The target is a DUF4296 domain-containing protein from a Bacteroidales bacterium.

Target sequence: MESKNRLVIVFFVVVTLLFSCNKKQKEIPAEIIQKDSMVNIIVDLHLADAILLNPLTQSKISDISSNRLYKTVLDKYNITRERFNKSIDYYAETPAVLDSIYDKVIEQLSLIESKGYNDSLQIK

Starting nanobody, with each chain numbered sequentially: EVQLVESGGGLVQAGESLRLSCAASGSILRIYVMGWYRQPPGKQREGVAAINSAGTTNYAESVKGRFAISKANAKNTVYLQMNSLRPEDTAVYYCKVYRLGLQYWGQGTQVTVSS

Co-folded model of the target and the binder:
């Protein structure tokens, strides 16, 4: 029956495609932050950047206030600045990989901005 | 490493306009937000305006309605259009970027508004 040969061919093609997909991902060192976590962390760090540069929230910003805000972001993810910096350096060795992380970061920042409506324009 | 270069400062009369530019170069990491600060003579540095990559702007109350920040998307360049200038706007104007917990400042450009 022709259906048995088509099922075997389809199964073989599906298995081959799965192996090809798995070849895209290399194991990363344990101390390096995973890509999906990097996206979330970088988004929150950029939101902190925006807070610190907003003239209406920054009447007398000091380096201590800046460090505290960034530390709050890193503590949310239970990571050190050192581990974050090492992870950035790791992904930057392959610029296309870092670009793909940043494409997702920009996508999420754009979504956050659209959900904020004009709230970023309404100063507290 | 980000490098910031300001230009467009100078001496003008009260009521006139100036346009400042700030170009960012160097790092391959993208800049989400850029801003302008100023330091008046004998005073602390203060925030003036900020813009993000989505085009959202924020202003200090003292310049709202007179100053406009904009960006040139293709160049990592921001502009500060300063209209209806007053003697109290006299300051050194600095461009600033925060990038993932690091601060980058330009060299500053002098703006002097005479009465």
């Amino acid at each position: 029956m022709e259906s048995k040969n088509r099922l075997v061919i389809v199964f073989f093609v599906v298995v081959t495609l799965l192996f090809s997909c798995n070849k895209k991902q290399k194991e990363i060192p344990a101390e390096i932050i995973q890509k999906d976590s990097m996206v979330n962390i970088i988004v929150d760090l950029h939101l902190a950047d925006a807070i610190l540069l907003n003239p209406l929230t920054q009447s007398k910003i000091s380096d201590i206030s800046s460090n505290r805000l960034y530390k709050t972001v890193l503590d949310k993810y239970n990571i050190t600045r050192e581990r974050f910096n090492k992870s950035i350096d790791y992904y930057a060795e392959t610029p296309a990989v870092l670009d793909s992380i940043y494409d997702k970061v920009i996508e999420q920042l754009s979504l956050i901005e659209s959900k904020g409506y004009n709230d970023s324009l309404q100063i507290k | 490493e980000v490098q910031l270069v300001e230009s467009g400062g100078g001496l003008v009369q009260a009521g006139e306009s100036l346009r400042l530019s700030c170009a960012a170069s160097g790092s391959i990491l993208r800049i989400y937000v850029m801003g302008w600060y100023r330091q008046p003579p004998g005073k602390q540095r203060e925030g003036v305006a900020a813009i993000n990559s989505a085009g959202t702007t924020n202003y200090a109350e003292s310049v709202k309605g007179r100053f406009a920040i904009s960006k040139a998307n293709a160049k990592n360049t921001v502009y500060l259009q300063m209209n209806s200038l007053r003697p109290e706007d006299t300051a050194v104007y600095y461009c600033k970027v925060y990038r993932l917990g690091l601060q980058y400042w330009g060299q500053g450009t002098q703006v002097t508004v005479s009465s």

All structures and binding effects described here are computed predictions, not measurements.

Step 1. In the starting binder, our first reference, N52 grazes target E113 and R99 grazes target D49. Binder L100 rests against target L45, H46 and F84, its backbone hydrogen-bonding to D49 and R81. Do N52E, R99T and L100I together help or hurt predicted binding?

Result: They hurt. The variant cannot be placed reliably on the target, so contacts cannot explain the loss.

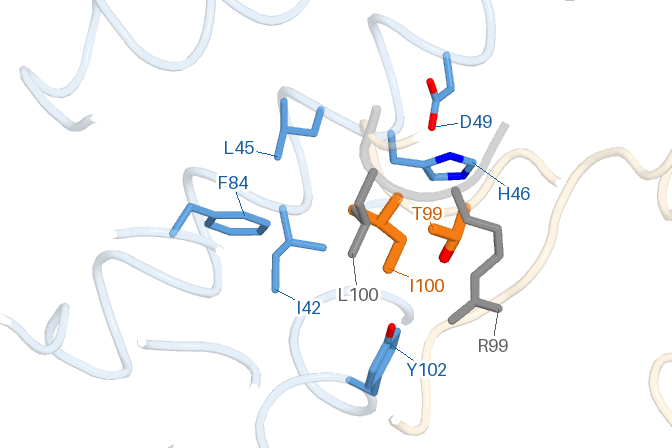
L100I and R99T near target L45, H46, D49 and F84, with old side chains gray, new ones orange and target residues blue. Here and below, any dashes link polar atoms that lie close in one sampled model; a bond that most other predictions lack is treated as absent in the text.

Step 2. In CDR1, binder R30 lies against target Y102 and forms a salt bridge with D103, while binder Y32 contacts target H46 and L109. If we introduce R30N and Y32L, does predicted binding go down?

Result: Yes, it drops, and no dependable pose emerges. Losing arginine's charge may contribute, but the two substitutions cannot be separated.

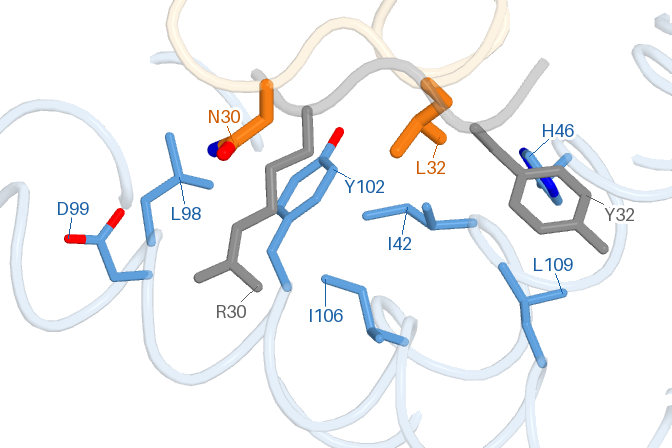
Y32L and R30N beside target H46, Y102 and L109.

Step 3. Binder Y98, in CDR3, contacts target D49, L52, L53 and Y70, while binder R30 and Y32 sit as before. Is modelled binding stronger or weaker with R30L, Y32V and Y98W?

Result: Weaker. Three contacting side chains change at once and the placement is uncertain, leaving the cause open.

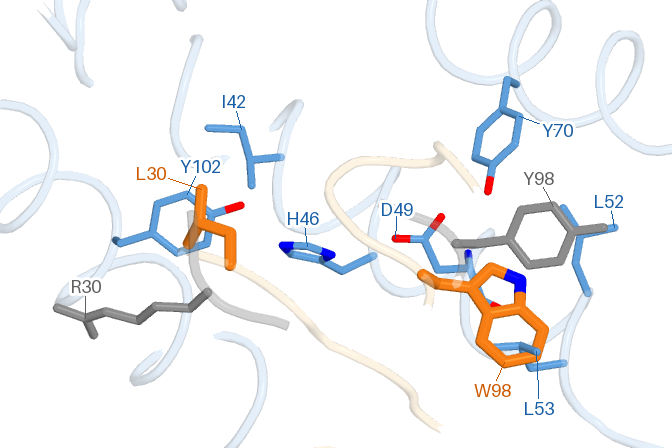
R30L and Y98W, laid onto the reference pose, near target D49, L53, Y70 and Y102.

Step 4. In CDR1, binder I28 leans on target L98, and binder G35 just reaches target L53. What is the likely effect of I28L with G35I?

Result: Likely a loss in binding. Isoleucine might crowd the space that glycine leaves, but there is no trustworthy pose to check.

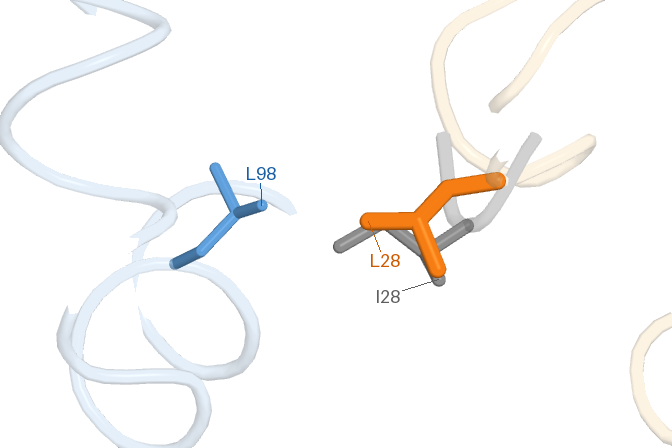
I28L beside target L98.

Step 5. Binder R30 pairs with target D103. In CDR2, T56 hydrogen-bonds to target E113, and Y59 skims target P55 and L56. Can R30D, T56Q and Y59D be regarded as beneficial for predicted engagement?

Result: No, they are detrimental, and the start remains the reference. The pose is unresolved, though an aspartate at binder position 30 could be repelled by target D99 and D103.

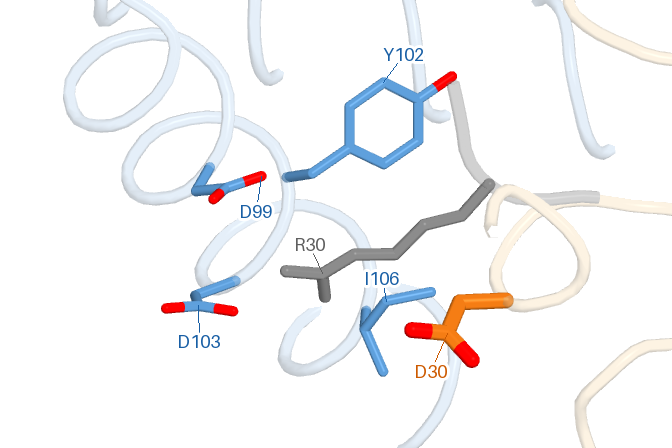
R30D, laid onto the reference pose, near target D99, Y102 and D103.

Step 6. Binder A54, in CDR2, sits against target E113. Does A54V help or hurt predicted binding?

Result: It helps greatly, and the variant becomes the reference. V54 touches both target S110 and E113, suggesting that its extra methyl groups fill spare room along the helix. Binder T56 now also presses against E113, and binder R30 gains a hydrogen bond to the backbone of target D99.

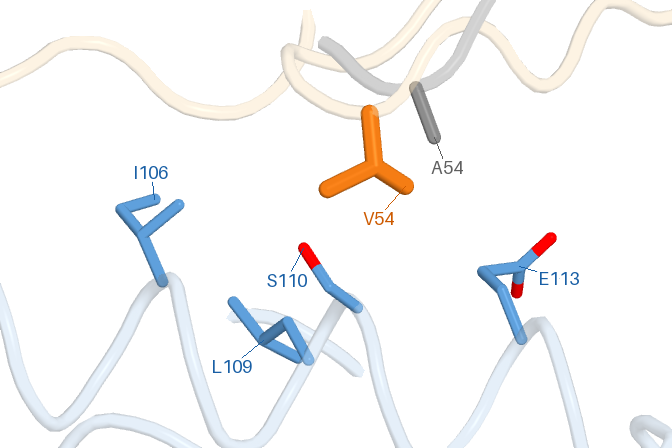
A54V beside target I106, L109, S110 and E113.

Step 7. In CDR3, binder G101 has only glancing contact with target D49, Y70 and R81, as does binder Q103 with target D63 and S66. If we introduce G101M and Q103F, does predicted binding go down?

Result: Yes, it drops sharply. Both substitutions add bulk, but without a reliable pose or a separate test, neither can be blamed alone.

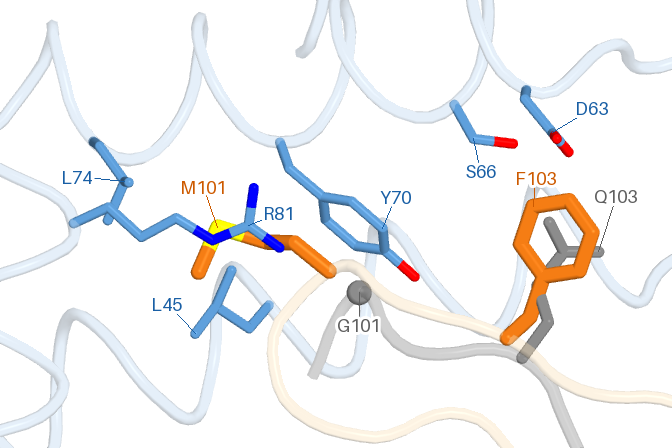
G101M and Q103F near target D63, S66, Y70 and R81.

Step 8. Binder Y32 meets target H46 and L109, and binder Y98 spans target D49, L52, L53 and Y70. Is modelled binding stronger or weaker with Y32P and Y98A?

Result: Stronger, and both enter the reference. P32 only brushes target H46, and A98 keeps target D49 and L53. Binder I31 now settles against target H46, Y102 and I106, although binder L29 loses target L98 and binder R30 loses its bonds to target D99 and D103. Removing the two aromatic rings may let CDR1 reseat, with I31's packing outweighing those losses.

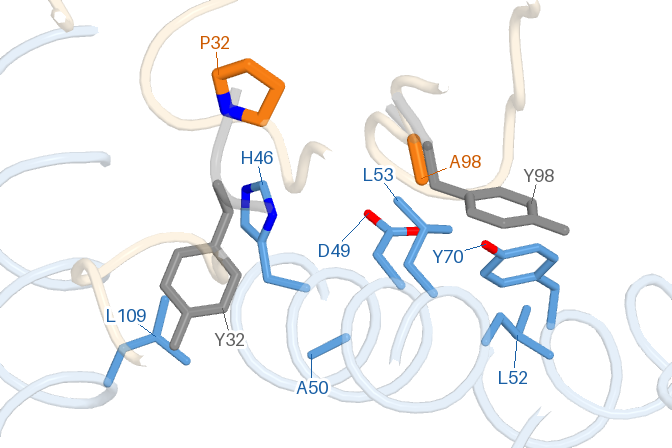
Y98A and Y32P near target H46, D49, L53, Y70 and L109.

Step 9. Binder M34 in CDR1 grazes target L53, S53 in CDR2 hydrogen-bonds to target H46, and the backbone of binder G101 bonds to target D49. What is the likely effect of M34V, S53T and G101M?

Result: Likely a gain in binding, and all three are carried forward. V34 remains peripheral. T53 keeps the bond to target H46, adds a backbone bond to it, and nestles against H46 and I106. M101 reaches target L45, Y70, L74, R81 and F84, with a backbone bond to R81. Binder R30 also regains target D103. Filling the largely hydrophobic patch around M101 plausibly helps, though no substitution is isolated. Methionine is evidently acceptable here, so the loss in step 7 may reflect Q103F or the different surrounding residues.

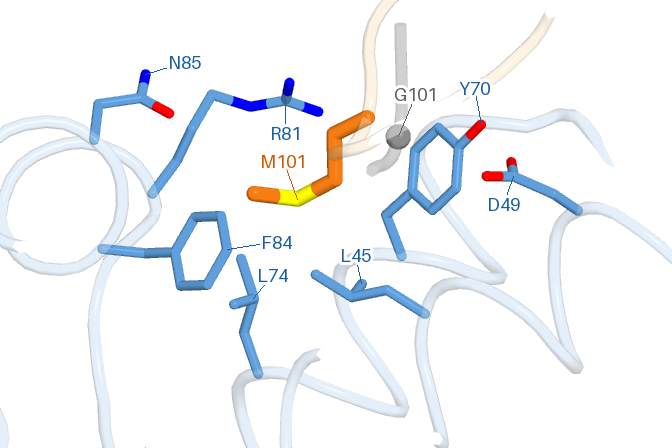
G101M among target L45, Y70, L74, R81 and F84.

Step 10. Binder T56 hydrogen-bonds to target E113, while G35 lightly touches target L53 and Y59 skims target P55 and L56. Can G35S, T56D and Y59S be regarded as beneficial for predicted engagement?

Result: No, they are strongly detrimental. S35 gains contact with target L53 and S59 stays marginal, but D56 puts a negative charge beside target E113. Trading a hydrogen bond for repulsion is the likeliest cause.

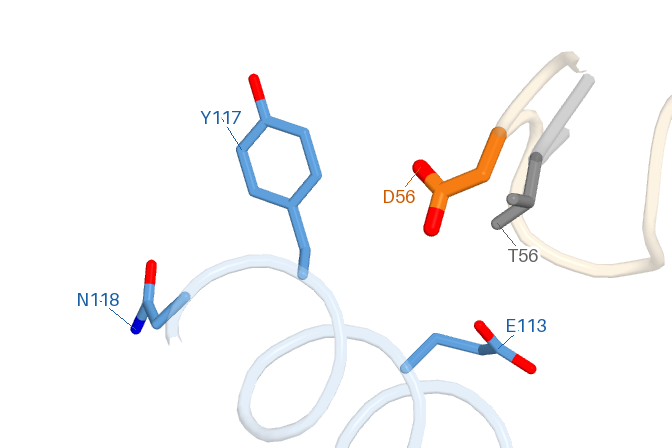
T56D near target E113, Y117 and N118.

Step 11. Binder I31 contacts target H46, Y102, V105 and I106, and binder M101 fills the patch that includes target L74 and F84. Do I31L and M101V help or hurt predicted binding?

Result: They hurt badly. L31 retains only target I106, and V101 loses target L74 and F84. Hydrophobicity alone seems insufficient: leucine branches differently from isoleucine, and valine lacks methionine's reach.

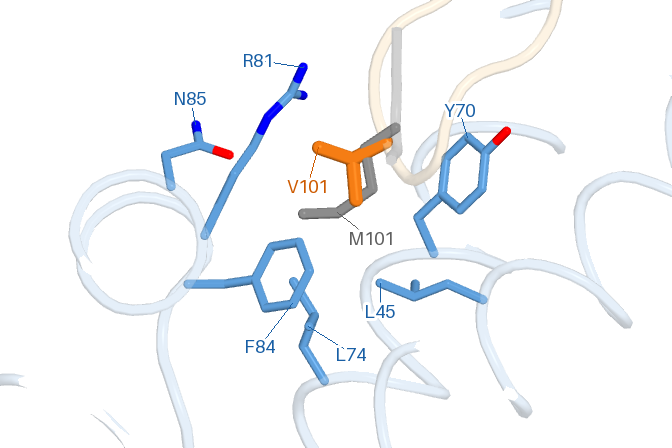
M101V among target L45, Y70, L74, R81 and F84.

Step 12. In CDR2, binder A50 rests on target L53, and binder N58 on target N54. If we introduce A50Y and N58D, does predicted binding go down?

Result: Yes, it falls steeply. Y50 touches target A50, L53 and N54, and D58 shifts to target L56. However, binder I31 loses target Y102 and V105, and binder R30 loses a salt bridge to target D99. The large ring may gain local contacts by displacing the binder elsewhere.

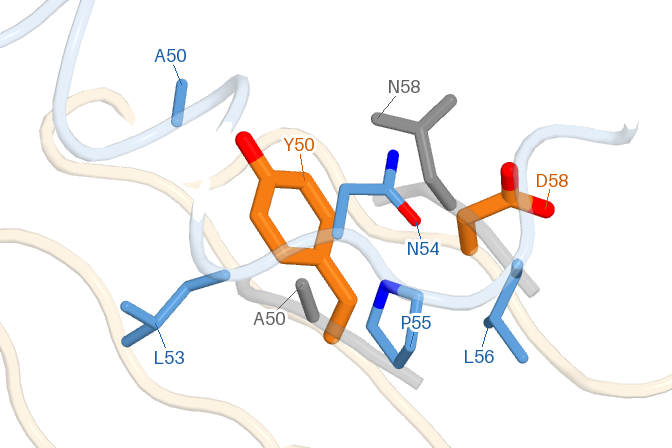
A50Y and N58D near target A50, L53, N54 and L56.

Step 13. Binder V33, in CDR1, contacts target H46, D49, A50 and L53. Binder L100 now lies against target I42, F84 and I88, and M101 occupies its patch beside target R81. Is modelled binding stronger or weaker with V33L, L100M and M101R?

Result: Much weaker, with no credible pose. One possible reason is that R101 brings positive charge into a mostly nonpolar site next to another arginine.

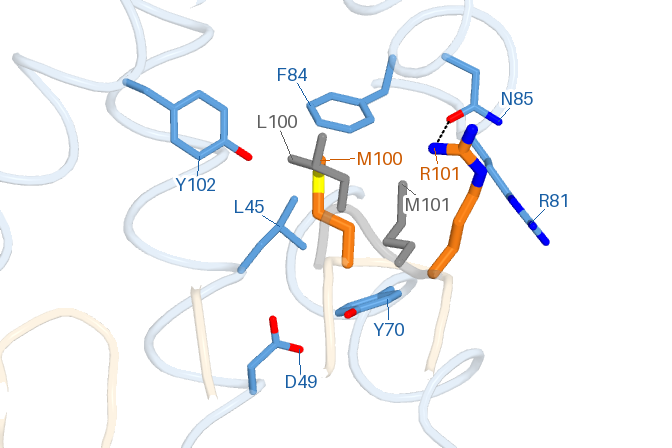
M101R and L100M near target L45, Y70, R81 and F84.

Step 14. Binder R30 forms salt bridges with target D99 and D103 and leans on Y102. Binder N58 meets target N54, and Y59 skims target P55 and L56. What is the likely effect of R30L, N58R and Y59V?

Result: Likely a loss in binding. L30 keeps target Y102 but forfeits both salt bridges, R58 moves to target P55, and V59 stays marginal. The missing charge pairs may contribute, as may binder I31 slipping off target V105 and I106.

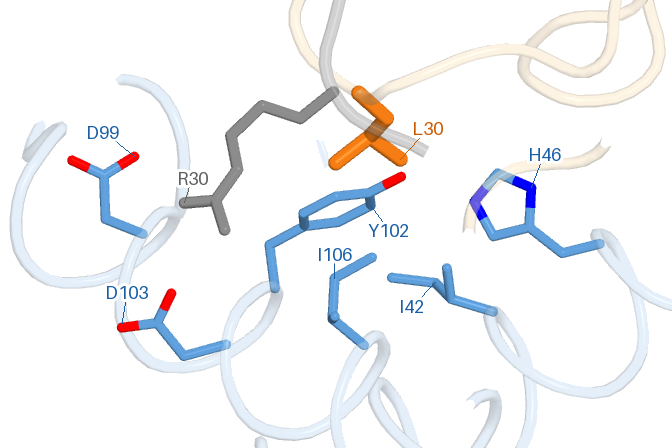
R30L beside target D99, Y102 and D103.

Step 15. Binder I31 sits against target H46, Y102, V105 and I106, P32 brushes target H46, and L100 contacts target I42, F84 and I88. Can I31Y, P32N and L100A be regarded as beneficial for predicted engagement?

Result: No, they are highly detrimental. Y31 gains hydrogen bonds to target H46 and D99 but loses V105, and N32 makes no lasting contact. A100 touches target L45 and F84 and bonds through its backbone to D49, but gives up I42 and I88. The new polar bonds apparently cannot replace the lost nonpolar packing.

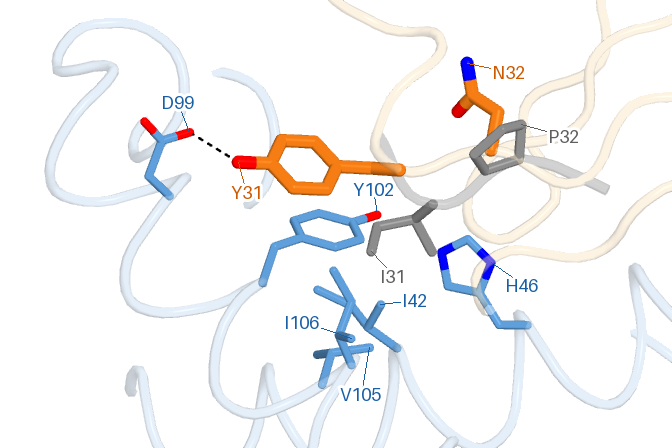
I31Y and P32N near target H46, D99, Y102, V105 and I106.

Step 16. Binder T53 makes two hydrogen bonds to target H46 and touches I106, while binder L100 spans target I42, F84 and I88. Do T53I and L100V help or hurt predicted binding?

Result: They hurt severely. I53 contacts only target Y102, V100 keeps only target F84, and binder I31 loses most of its packing. Both the missing hydroxyl and the shorter side chain at 100 could be responsible.

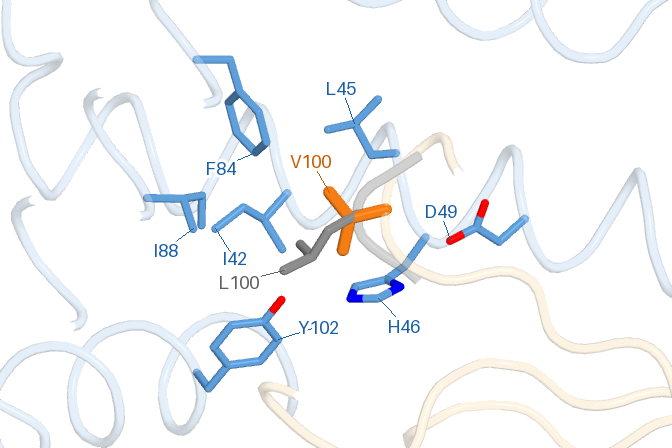
L100V near target I42, F84 and I88.

The best design carries Y32P, M34V, S53T, A54V, Y98A and G101M. It is predicted to bind far better than the start, through a confidently modelled interface.

Final sequence: EVQLVESGGGLVQAGESLRLSCAASGSILRIPVVGWYRQPPGKQREGVAAINTVGTTNYAESVKGRFAISKANAKNTVYLQMNSLRPEDTAVYYCKVARLMLQYWGQGTQVTVSS

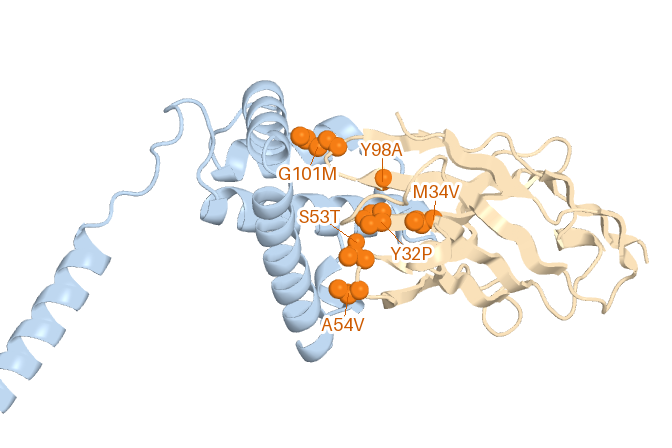
The final complex, with the target pale blue, the binder pale orange and side chains that differ from the start as orange spheres.

The predictions favor closely fitted nonpolar side chains along this target's helices. Binder I31 covers target Y102, V105 and I106, and binder V33 meets target H46 and L53. In CDR3, leucine at 100 and methionine at 101 reach the patch around target F84. Valine at binder position 54, beside target L109 and E113, is the only gain shown by a lone substitution, while the compact P32 and A98 are supported as a pair.

Around this packing, the predictions favor matched polar partners: binder R30 for target D99 and D103, binder T53 for target H46, and binder T56 for target E113. Although the evidence comes from combined substitutions, they argue against acidic residues at binder positions 30 and 56, arginine at 101, shorter side chains at 100 or 101, a bulky ring at 50, removing the hydroxyl at 53, and replacing I31 with leucine or tyrosine.